# Antibody substitutions against a bacterial GIY-YIG domain-containing protein

Target sequence: MSTYKPGRPTKYNPSTGTGTKPPAAPGEYRIRNNDGRITYIGETCDLSRRTREHQRNGRLAPGSGGSTIEFKVADGRSSSRTRREHERQKIAQHKPM

Starting antibody Fv, numbered sequentially along its heavy (H:) and light (L:) chains: VH: QVQLQQSAAELARPGASVKMSCKASGYTSTSYDMHWVKQRPGQGLEWIGYINPGDGYTEYNQNFKDKTTLTADKSSSTAYMQLNSLTSEDSAVYYCARDEWFDILYYWGQGTLVTVSA VL: DIVLTQSPASLAVSLGQRATISCRASESVSLSDINFLNWFQQTPGQPPKLLIYGASTLASGVPARFSGSGSGTDFSLNIHPMEEDDTAMYFCQQDYLRPWTFGGGTKLEIK

Predicted complex (target, then binder):
């Protein structure tokens, strides 16, 4: 069983407004700078709130050269055990919420 | 079960174009990106790019931008790759592949051999 | 582009022994303790098969005799014990920075 909803990561660029804004839902995400390099990886219980926090801290600020957030919403069918095992393989350097 | 069925081998002349297909089954094709990878005989693998079959969005490796065109037909769950202006450098096996999770290429088609000869 | 250099290019290993293949990246493909380095096996006439992702996590259905390690720029794939079915090409691949790139491959065969 997958930890996250099936499908491709959803992309959002707050500088241009292109893509789909992250919803108020748990999930995992990556932030890339404008040359495509991954600069941050996180997990949260609220993708919408976490995205706004990153906009305020400058990681996704409108003038940051087109940084994007790529995210997957957590799959409601996944178990807590499966999600915890998956999280151990990734860095969540900020609090999950 | 996820399956990617690619079209048959192609034999073409220099300067021509070929268009190959990758038919997806066992999943909702518009929910996943389809990636393409080139492998020349005795050489490594090169990532070509991907297409979002849902909206037609593409991203290309810059080295392939002028060589390839990626398209998709969501009604038939089929992705296509067209190679233009063929040269002997285009003789290779071309794979389609679907990600499983955050761009991990877990599912692959069987490959389409393209042979370019005069 | 991130260049992945595999060594050796060719390796012959006796049945039951250990095979070690290394992959060096031209720049780090890690963010903190997350590694964006994957390993593929390819037998003749077949597409690549994912063995390991995230440097050390075995893909579903892959035997435990395969293992991966490393971080930053230096990674390795280990096969122990070597079995006849492991004769194949092996490729590392990074998914840290687009365009994604592959190593040049290592041919592994029975001595």
């Amino acid at each position: 069983m997958s930890t996250y909803k099936p499908g491709r990561p959803t992309k959002y660029n707050p500088s241009t407004g292109t893509g789909t804004k992250p919803p108020a839902a748990p999930g995992e995400y990556r932030i890339r700078n404008n040359d495509g390099r991954i600069t941050y990886i996180g997990e949260t219980c609220d993708l919408s709130r976490r995205t706004r926090e990153h906009q305020r801290n400058g990681r996704l600020a409108p003038g940051s050269g087109g940084s994007t957030i790529e995210f997957k919403v957590a799959d409601g069918r996944s178990s807590s055990r499966t999600r915890r095992e998956h999280e151990r393989q990734k860095i969540a350097q900020h609090k999950p919420m | 079960q996820v399956q990617l069925q690619q079209s048959a081998a192609e034999l073409a002349r220099p300067g021509a174009s070929v268009k190959m297909s990758c038919k997806a089954s066992g999943y909702t094709s518009t929910s996943y990106d389809m990636h393409w990878v080139k492998q020349r005989p005795g050489q490594g693998l090169e990532w070509i790019g991907y297409i979002n079959p849902g909206d037609g969005y593409t991203e290309y490796n810059q080295n392939f931008k002028d060589k390839t065109t990626l398209t998709a037909d969501k009604s038939s769950s089929t992705a296509y790759m067209q190679l233009n202006s063929l040269t002997s450098e285009d003789s290779a096996v071309y794979y389609c592949a679907r990600d499983e999770w955050f761009d991990i290429l877990y599912y692959w088609g069987q490959g389409t051999l393209v042979t370019v000869s005069a | 582009d991130i260049v992945l250099t595999q060594s050796p290019a060719s390796l012959a290993v006796s049945l039951g022994q250990r095979a070690t293949i290394s992959c060096r990246a031209s720049e780090s493909v890690s963010l903190s303790d997350i590694n964006f380095l994957n390993w593929f096996q390819q037998t003749p006439g077949q597409p690549p098969k994912l063995l390991i992702y995230g440097a050390s996590t075995l893909a579903s259905g892959v035997p435990a005799r395969f293992s991966g390690s490393g971080s930053g720029t230096d990674f390795s794939l280990n096969i122990h014990p070597m079995e006849e079915d492991d004769t194949a090409m092996y490729f590392c691949q990074q998914d840290y920075l687009r365009p994604w790139t592959f190593g040049g491959g290592t041919k592994l065969e029975i001595k």

All structures and effects on binding described here are computed, not measured.

Mutant 1. H:Y57W/L:L97S, when placed in the starting design, favorably shifts predicted binding. In CDR-L3, L:L97 lies against target G36 and R37, while the smaller serine keeps only R37. Backbone hydrogen bonds appear from L:Y96 to target I38 and from L:R98 to target G36, so the loop may be settling closer. Position H:57, in CDR-H2, has no steady contact before or after. Neither substitution can be credited alone, and both are carried forward.

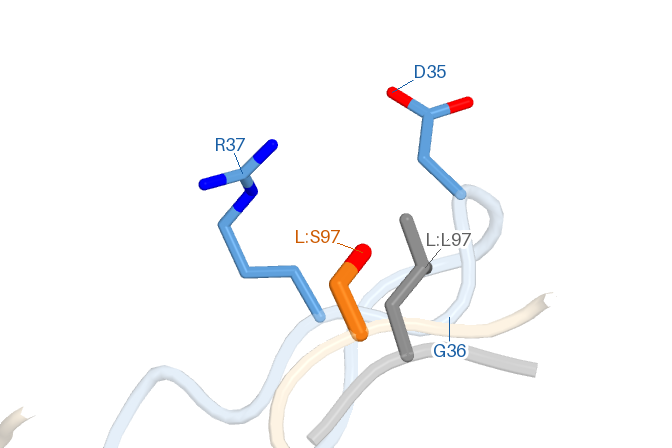
L:L97S beside target D35, G36 and R37, with the old side chain gray, the new one orange and target residues blue. These views use one predicted model apiece and draw its polar contacts as dashes; a bond that most other predictions lack is treated as absent in the text.

Mutant 2. L:S32G/L:Y96F likely binds more loosely than the best design so far, according to the prediction. Phenylalanine keeps the tyrosine's packing with target R37 and I38. It loses the hydroxyl's hydrogen bond to the I38 backbone but gains a backbone bond to target R32. L:32, in CDR-L1, makes no steady contact either way, though neighboring L:L31 loses target I38. These changes do not single out a cause, and the pair is dropped.

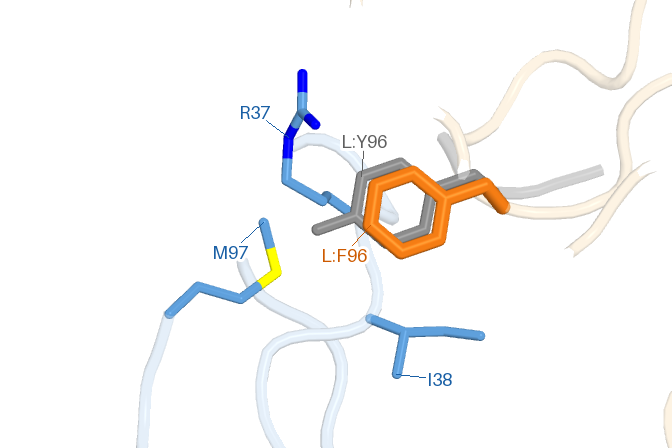
L:Y96F with target R37, I38 and M97.

Mutant 3. Binding-wise, the H:D33E mutant is predicted to be impaired. This CDR-H1 aspartate forms a salt bridge with target R8, whereas the longer glutamate pairs with target K11. The pose shifts, and H:Y32 loses its backbone hydrogen bond to R8. The charge is the same, so the extra reach may be what disturbs the fit. Aspartate stays.

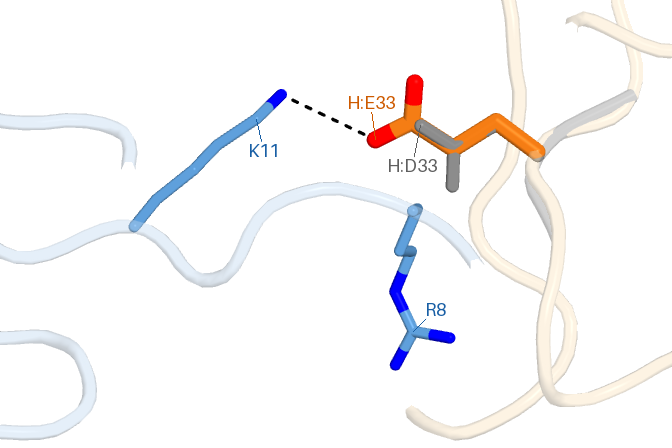
H:D33E with target R8 and K11.

Mutant 4. H:Y32D/L:N38W pushes predicted binding downward. H:Y32 rests against target G7 and hydrogen-bonds to G7 and R8, but aspartate only grazes R8. The pose moves, and H:T30, H:S31 and H:D33 lose their bonds to R8. Removing the ring plausibly unsettles CDR-H1, although the bulky L:W38, which like the asparagine has no steady target contact, could act indirectly. Neither is kept.

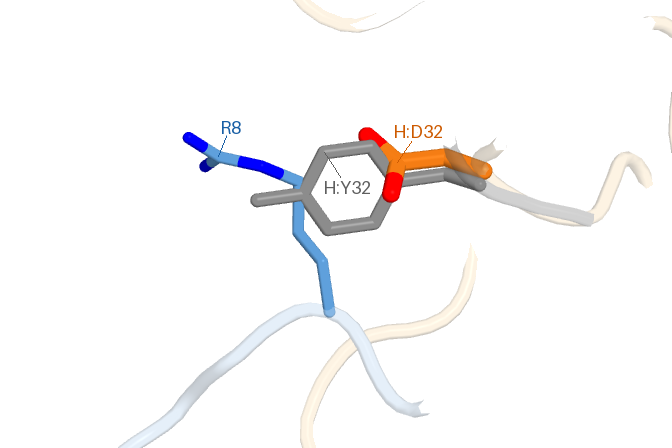
H:Y32D near target R8, with the old binder laid onto the new pose.

Mutant 5. The takeaway for L:Y96D is that predicted binding deteriorates sharply. The model cannot place this mutant with confidence, so its contacts are unknown. The tyrosine covers target R37 and I38, and a short, charged aspartate is probably a poor replacement beside the nonpolar isoleucine, even with an arginine nearby. The substitution is discarded.

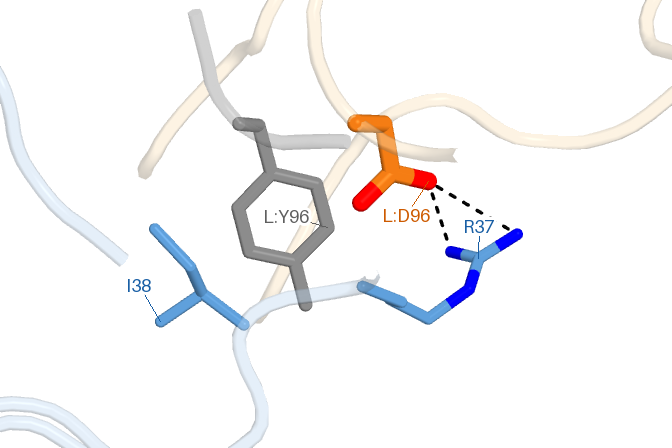
L:Y96D with target R37 and I38.

Mutant 6. The modeled complex suggests that L:Y96F/L:W100F tightens binding relative to the best design so far. L:F96 again preserves the packing with target R37 and I38 and adds a backbone hydrogen bond to target R32. Also in CDR-L3, L:F100 now leans on R32, where tryptophan had no steady contact. Elsewhere, H:W57 meets target K11 and T18, and L:R98 moves away from the like-charged K11. The smaller ring at L:100 may fit better, but it is not tested alone. Both substitutions are carried forward.

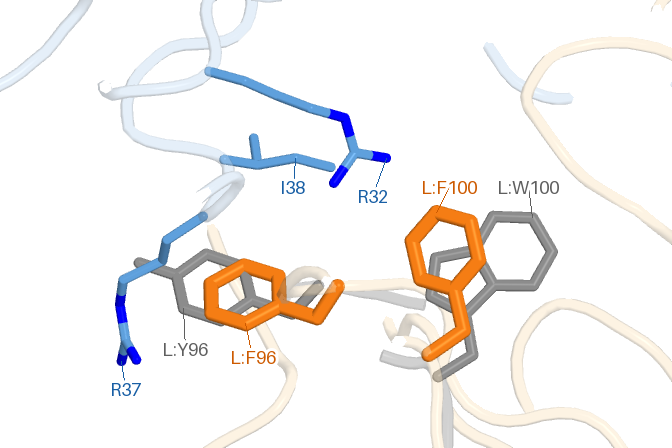
L:Y96F/L:W100F with target R32, R37 and I38.

Mutant 7. Placed in the best design so far, L:L31F/L:F96R shifts predicted binding very unfavorably. Both positions lose their packing with target I38, although L:F31 still lies along target T39, Y40 and I41. L:R96 hydrogen-bonds to the I38 backbone but brings a positive charge close to target R37. Repulsion and lost nonpolar contact could both contribute. The pair is rejected.

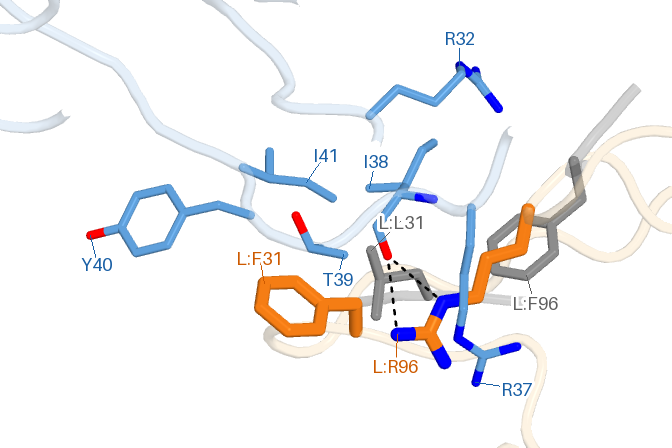
L:L31F/L:F96R with target R32, R37, I38, T39, Y40 and I41.

Mutant 8. H:D33S/H:Y107W is predicted to be on par with the best design so far. Serine gives up the aspartate's salt bridges to target R8 and K11 and only brushes R8. In CDR-H3, H:Y107 skims target P96 and M97, while tryptophan finds no steady partner. Unless the substitutions offset each other, these salt bridges seem to add little, perhaps because water competes for the charges. Neither is adopted.

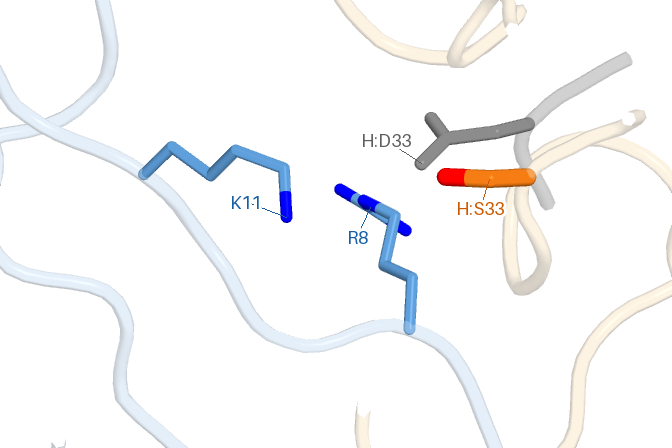
H:D33S with target R8 and K11.

Mutant 9. For L:F96R/L:S97Y, predicted binding is severely impaired. No reliable docking geometry emerges, so the new contacts cannot be read. Arginine again replaces the ring beside target R37 and I38, while tyrosine adds bulk where serine meets R37. The shared L:F96R makes it a suspect here and in mutant 7, though neither isolates it. Both substitutions are dropped.

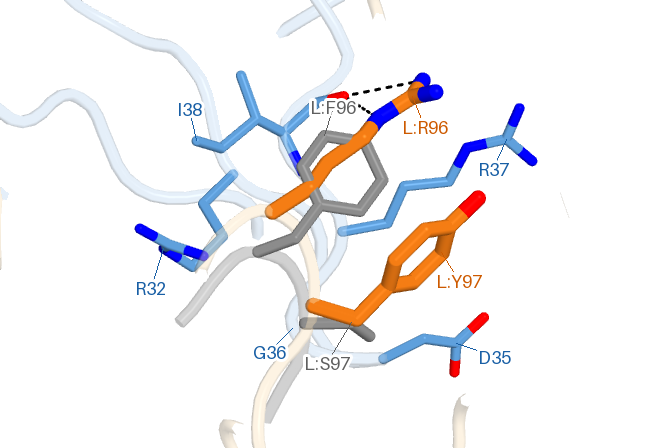
L:F96R/L:S97Y with target R32, D35, G36, R37 and I38.

Mutant 10. H:W57Y/L:S32I moves predicted binding essentially nowhere. By now H:W57 spreads across target K11, Y12, T18, G19 and T68, and returning to tyrosine loses that patch. L:I32, like serine, has no steady contact. New packing of H:E100 with target I91 and H:W101 with target E87 may compensate, so even a broad contact need not be indispensable. The design stays unchanged.

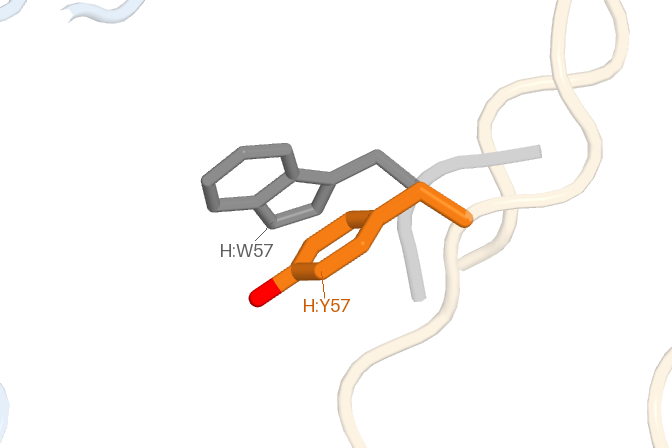
H:W57Y, with the old binder laid onto the new pose and no target residue close enough to draw.

Mutant 11. The takeaway for H:N52E is that predicted binding deteriorates. This CDR-H2 asparagine sits against target R8, and glutamate keeps that contact while forming salt bridges with R8 and target K11. These apparently favorable contacts do not explain the decline. One possibility is that H:D33 already pairs with the same residues, leaving little benefit for another acid. Asparagine stays.

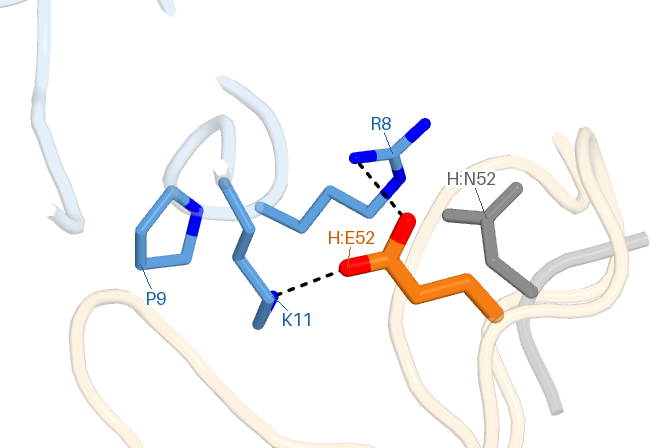
H:N52E with target R8, P9 and K11.

Mutant 12. The modeled complex suggests that H:N52I/H:F102K leaves binding about the same. Isoleucine trades target R8 for K11. In CDR-H3, H:F102 contacts target P9, R30 and E70, whereas lysine keeps R30 and forms a salt bridge with target E28. The pose shifts, giving H:W101 new contacts while CDR-H1 loses some with target G7 and R8. Gains and losses may cancel, and the pair is not kept.

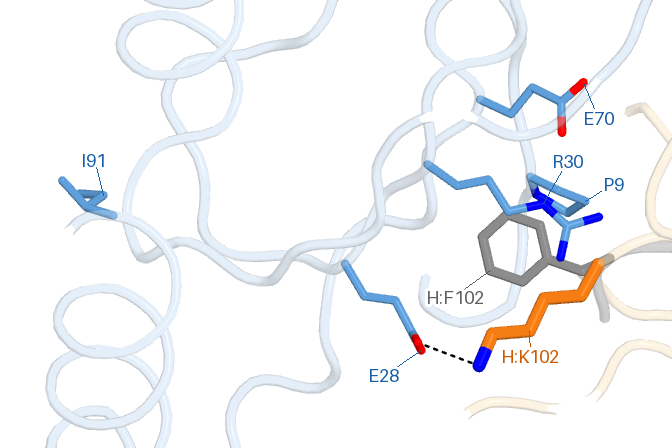
H:F102K with target P9, E28, R30, E70 and I91.

Mutant 13. L:S32G, placed alone in the best design so far, favorably shifts predicted binding. Neither residue has a steady target contact, yet the pose changes: H:D55 reaches target P9, while CDR-H1 gives up contacts with target G7 and R8. Glycine may let CDR-L1 adopt a different shape, but the contacts do not explain the gain. Given its presence in mutant 2, the effect may depend on the surrounding sequence. It is carried forward.

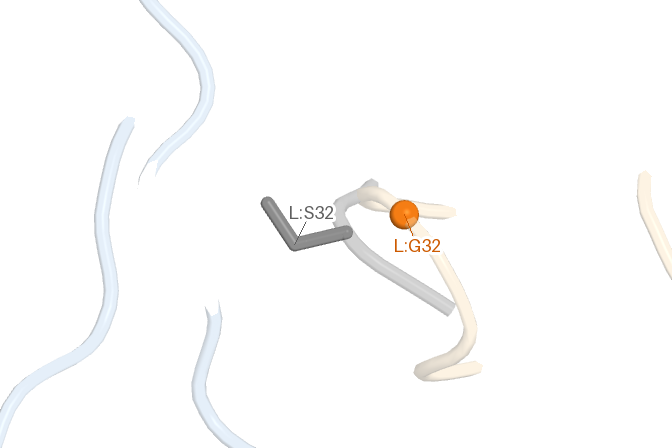
L:S32G, with the old binder laid onto the new pose and no target residue close enough to draw.

Mutant 14. H:N52S/L:R98D is expected to bind far more loosely than the best design so far. The model finds no convincing pose. H:N52 only grazes target T10 and K11, whereas L:R98 hydrogen-bonds to the target G36 backbone and forms a salt bridge with target E70. Reversing that charge could repel E70, making L:R98D the likelier cause, though it is not isolated. Both are rejected.

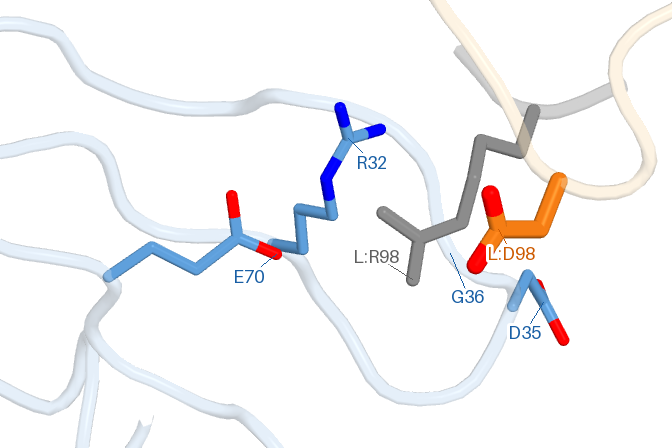
L:R98D with target R32, D35, G36 and E70.

Mutant 15. Binding-wise, L:T57P is predicted to be essentially unchanged. Threonine and proline alike make only glancing contact with target Q89 from CDR-L2, and L:Y53 gains contact with target I91. This peripheral position appears to tolerate a rigid residue without benefiting from it. Threonine stays.

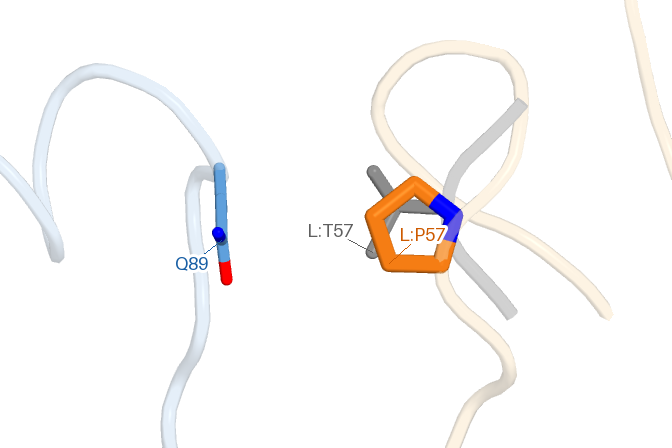
L:T57P with target Q89.

The best design overall is mutant 13, which carries H:Y57W and L:S32G/L:L97S/L:Y96F/L:W100F. Its predicted binding is far better than that of the starting design, and its modeled interface is moderately confident.

Final sequence: VH: QVQLQQSAAELARPGASVKMSCKASGYTSTSYDMHWVKQRPGQGLEWIGYINPGDGWTEYNQNFKDKTTLTADKSSSTAYMQLNSLTSEDSAVYYCARDEWFDILYYWGQGTLVTVSA VL: DIVLTQSPASLAVSLGQRATISCRASESVSLGDINFLNWFQQTPGQPPKLLIYGASTLASGVPARFSGSGSGTDFSLNIHPMEEDDTAMYFCQQDFSRPFTFGGGTKLEIK

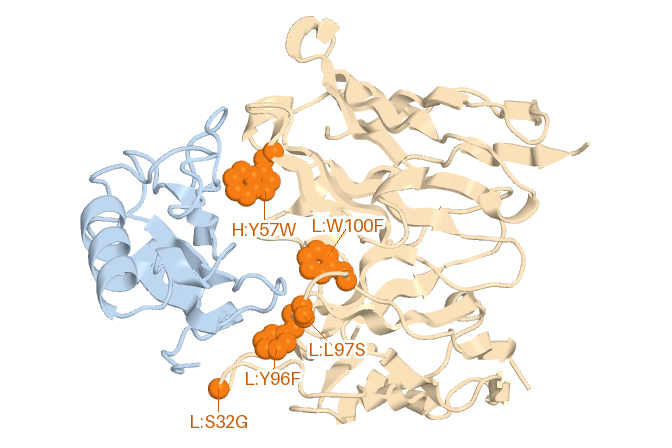
The final complex, with the target pale blue, the binder pale orange and side chains that differ from the start shown as orange spheres.

Against this target, the predictions favor a CDR-L3 that lies along target G36 to I38 and hydrogen-bonds to their backbone. They favor an uncharged aromatic ring at L:96 and, within the combinations tried, a small L:S97, L:F100 against target R32, and L:R98 paired with target E70. In CDR-L1, they favor a flexible glycine at L:32 in the final background, with nonpolar L:L31 and L:F36 covering target I38 to I41.

On the heavy chain, the preferred model places aromatic H:W57 by target K11, H:W101 by H86 and H:F102 by R30 and K72, although mutants replacing H:W57 or H:F102 hold level. Salt bridges from H:D103 to target R32 and L:E27 to target R37 also appear, but neither position is tested.

The predictions disfavor charge at L:96, glutamate at H:33 or H:52, and the combinations that put aspartate at H:32 or L:98. Although the target presents many basic residues, none of the mutants that add an acid improves predicted binding.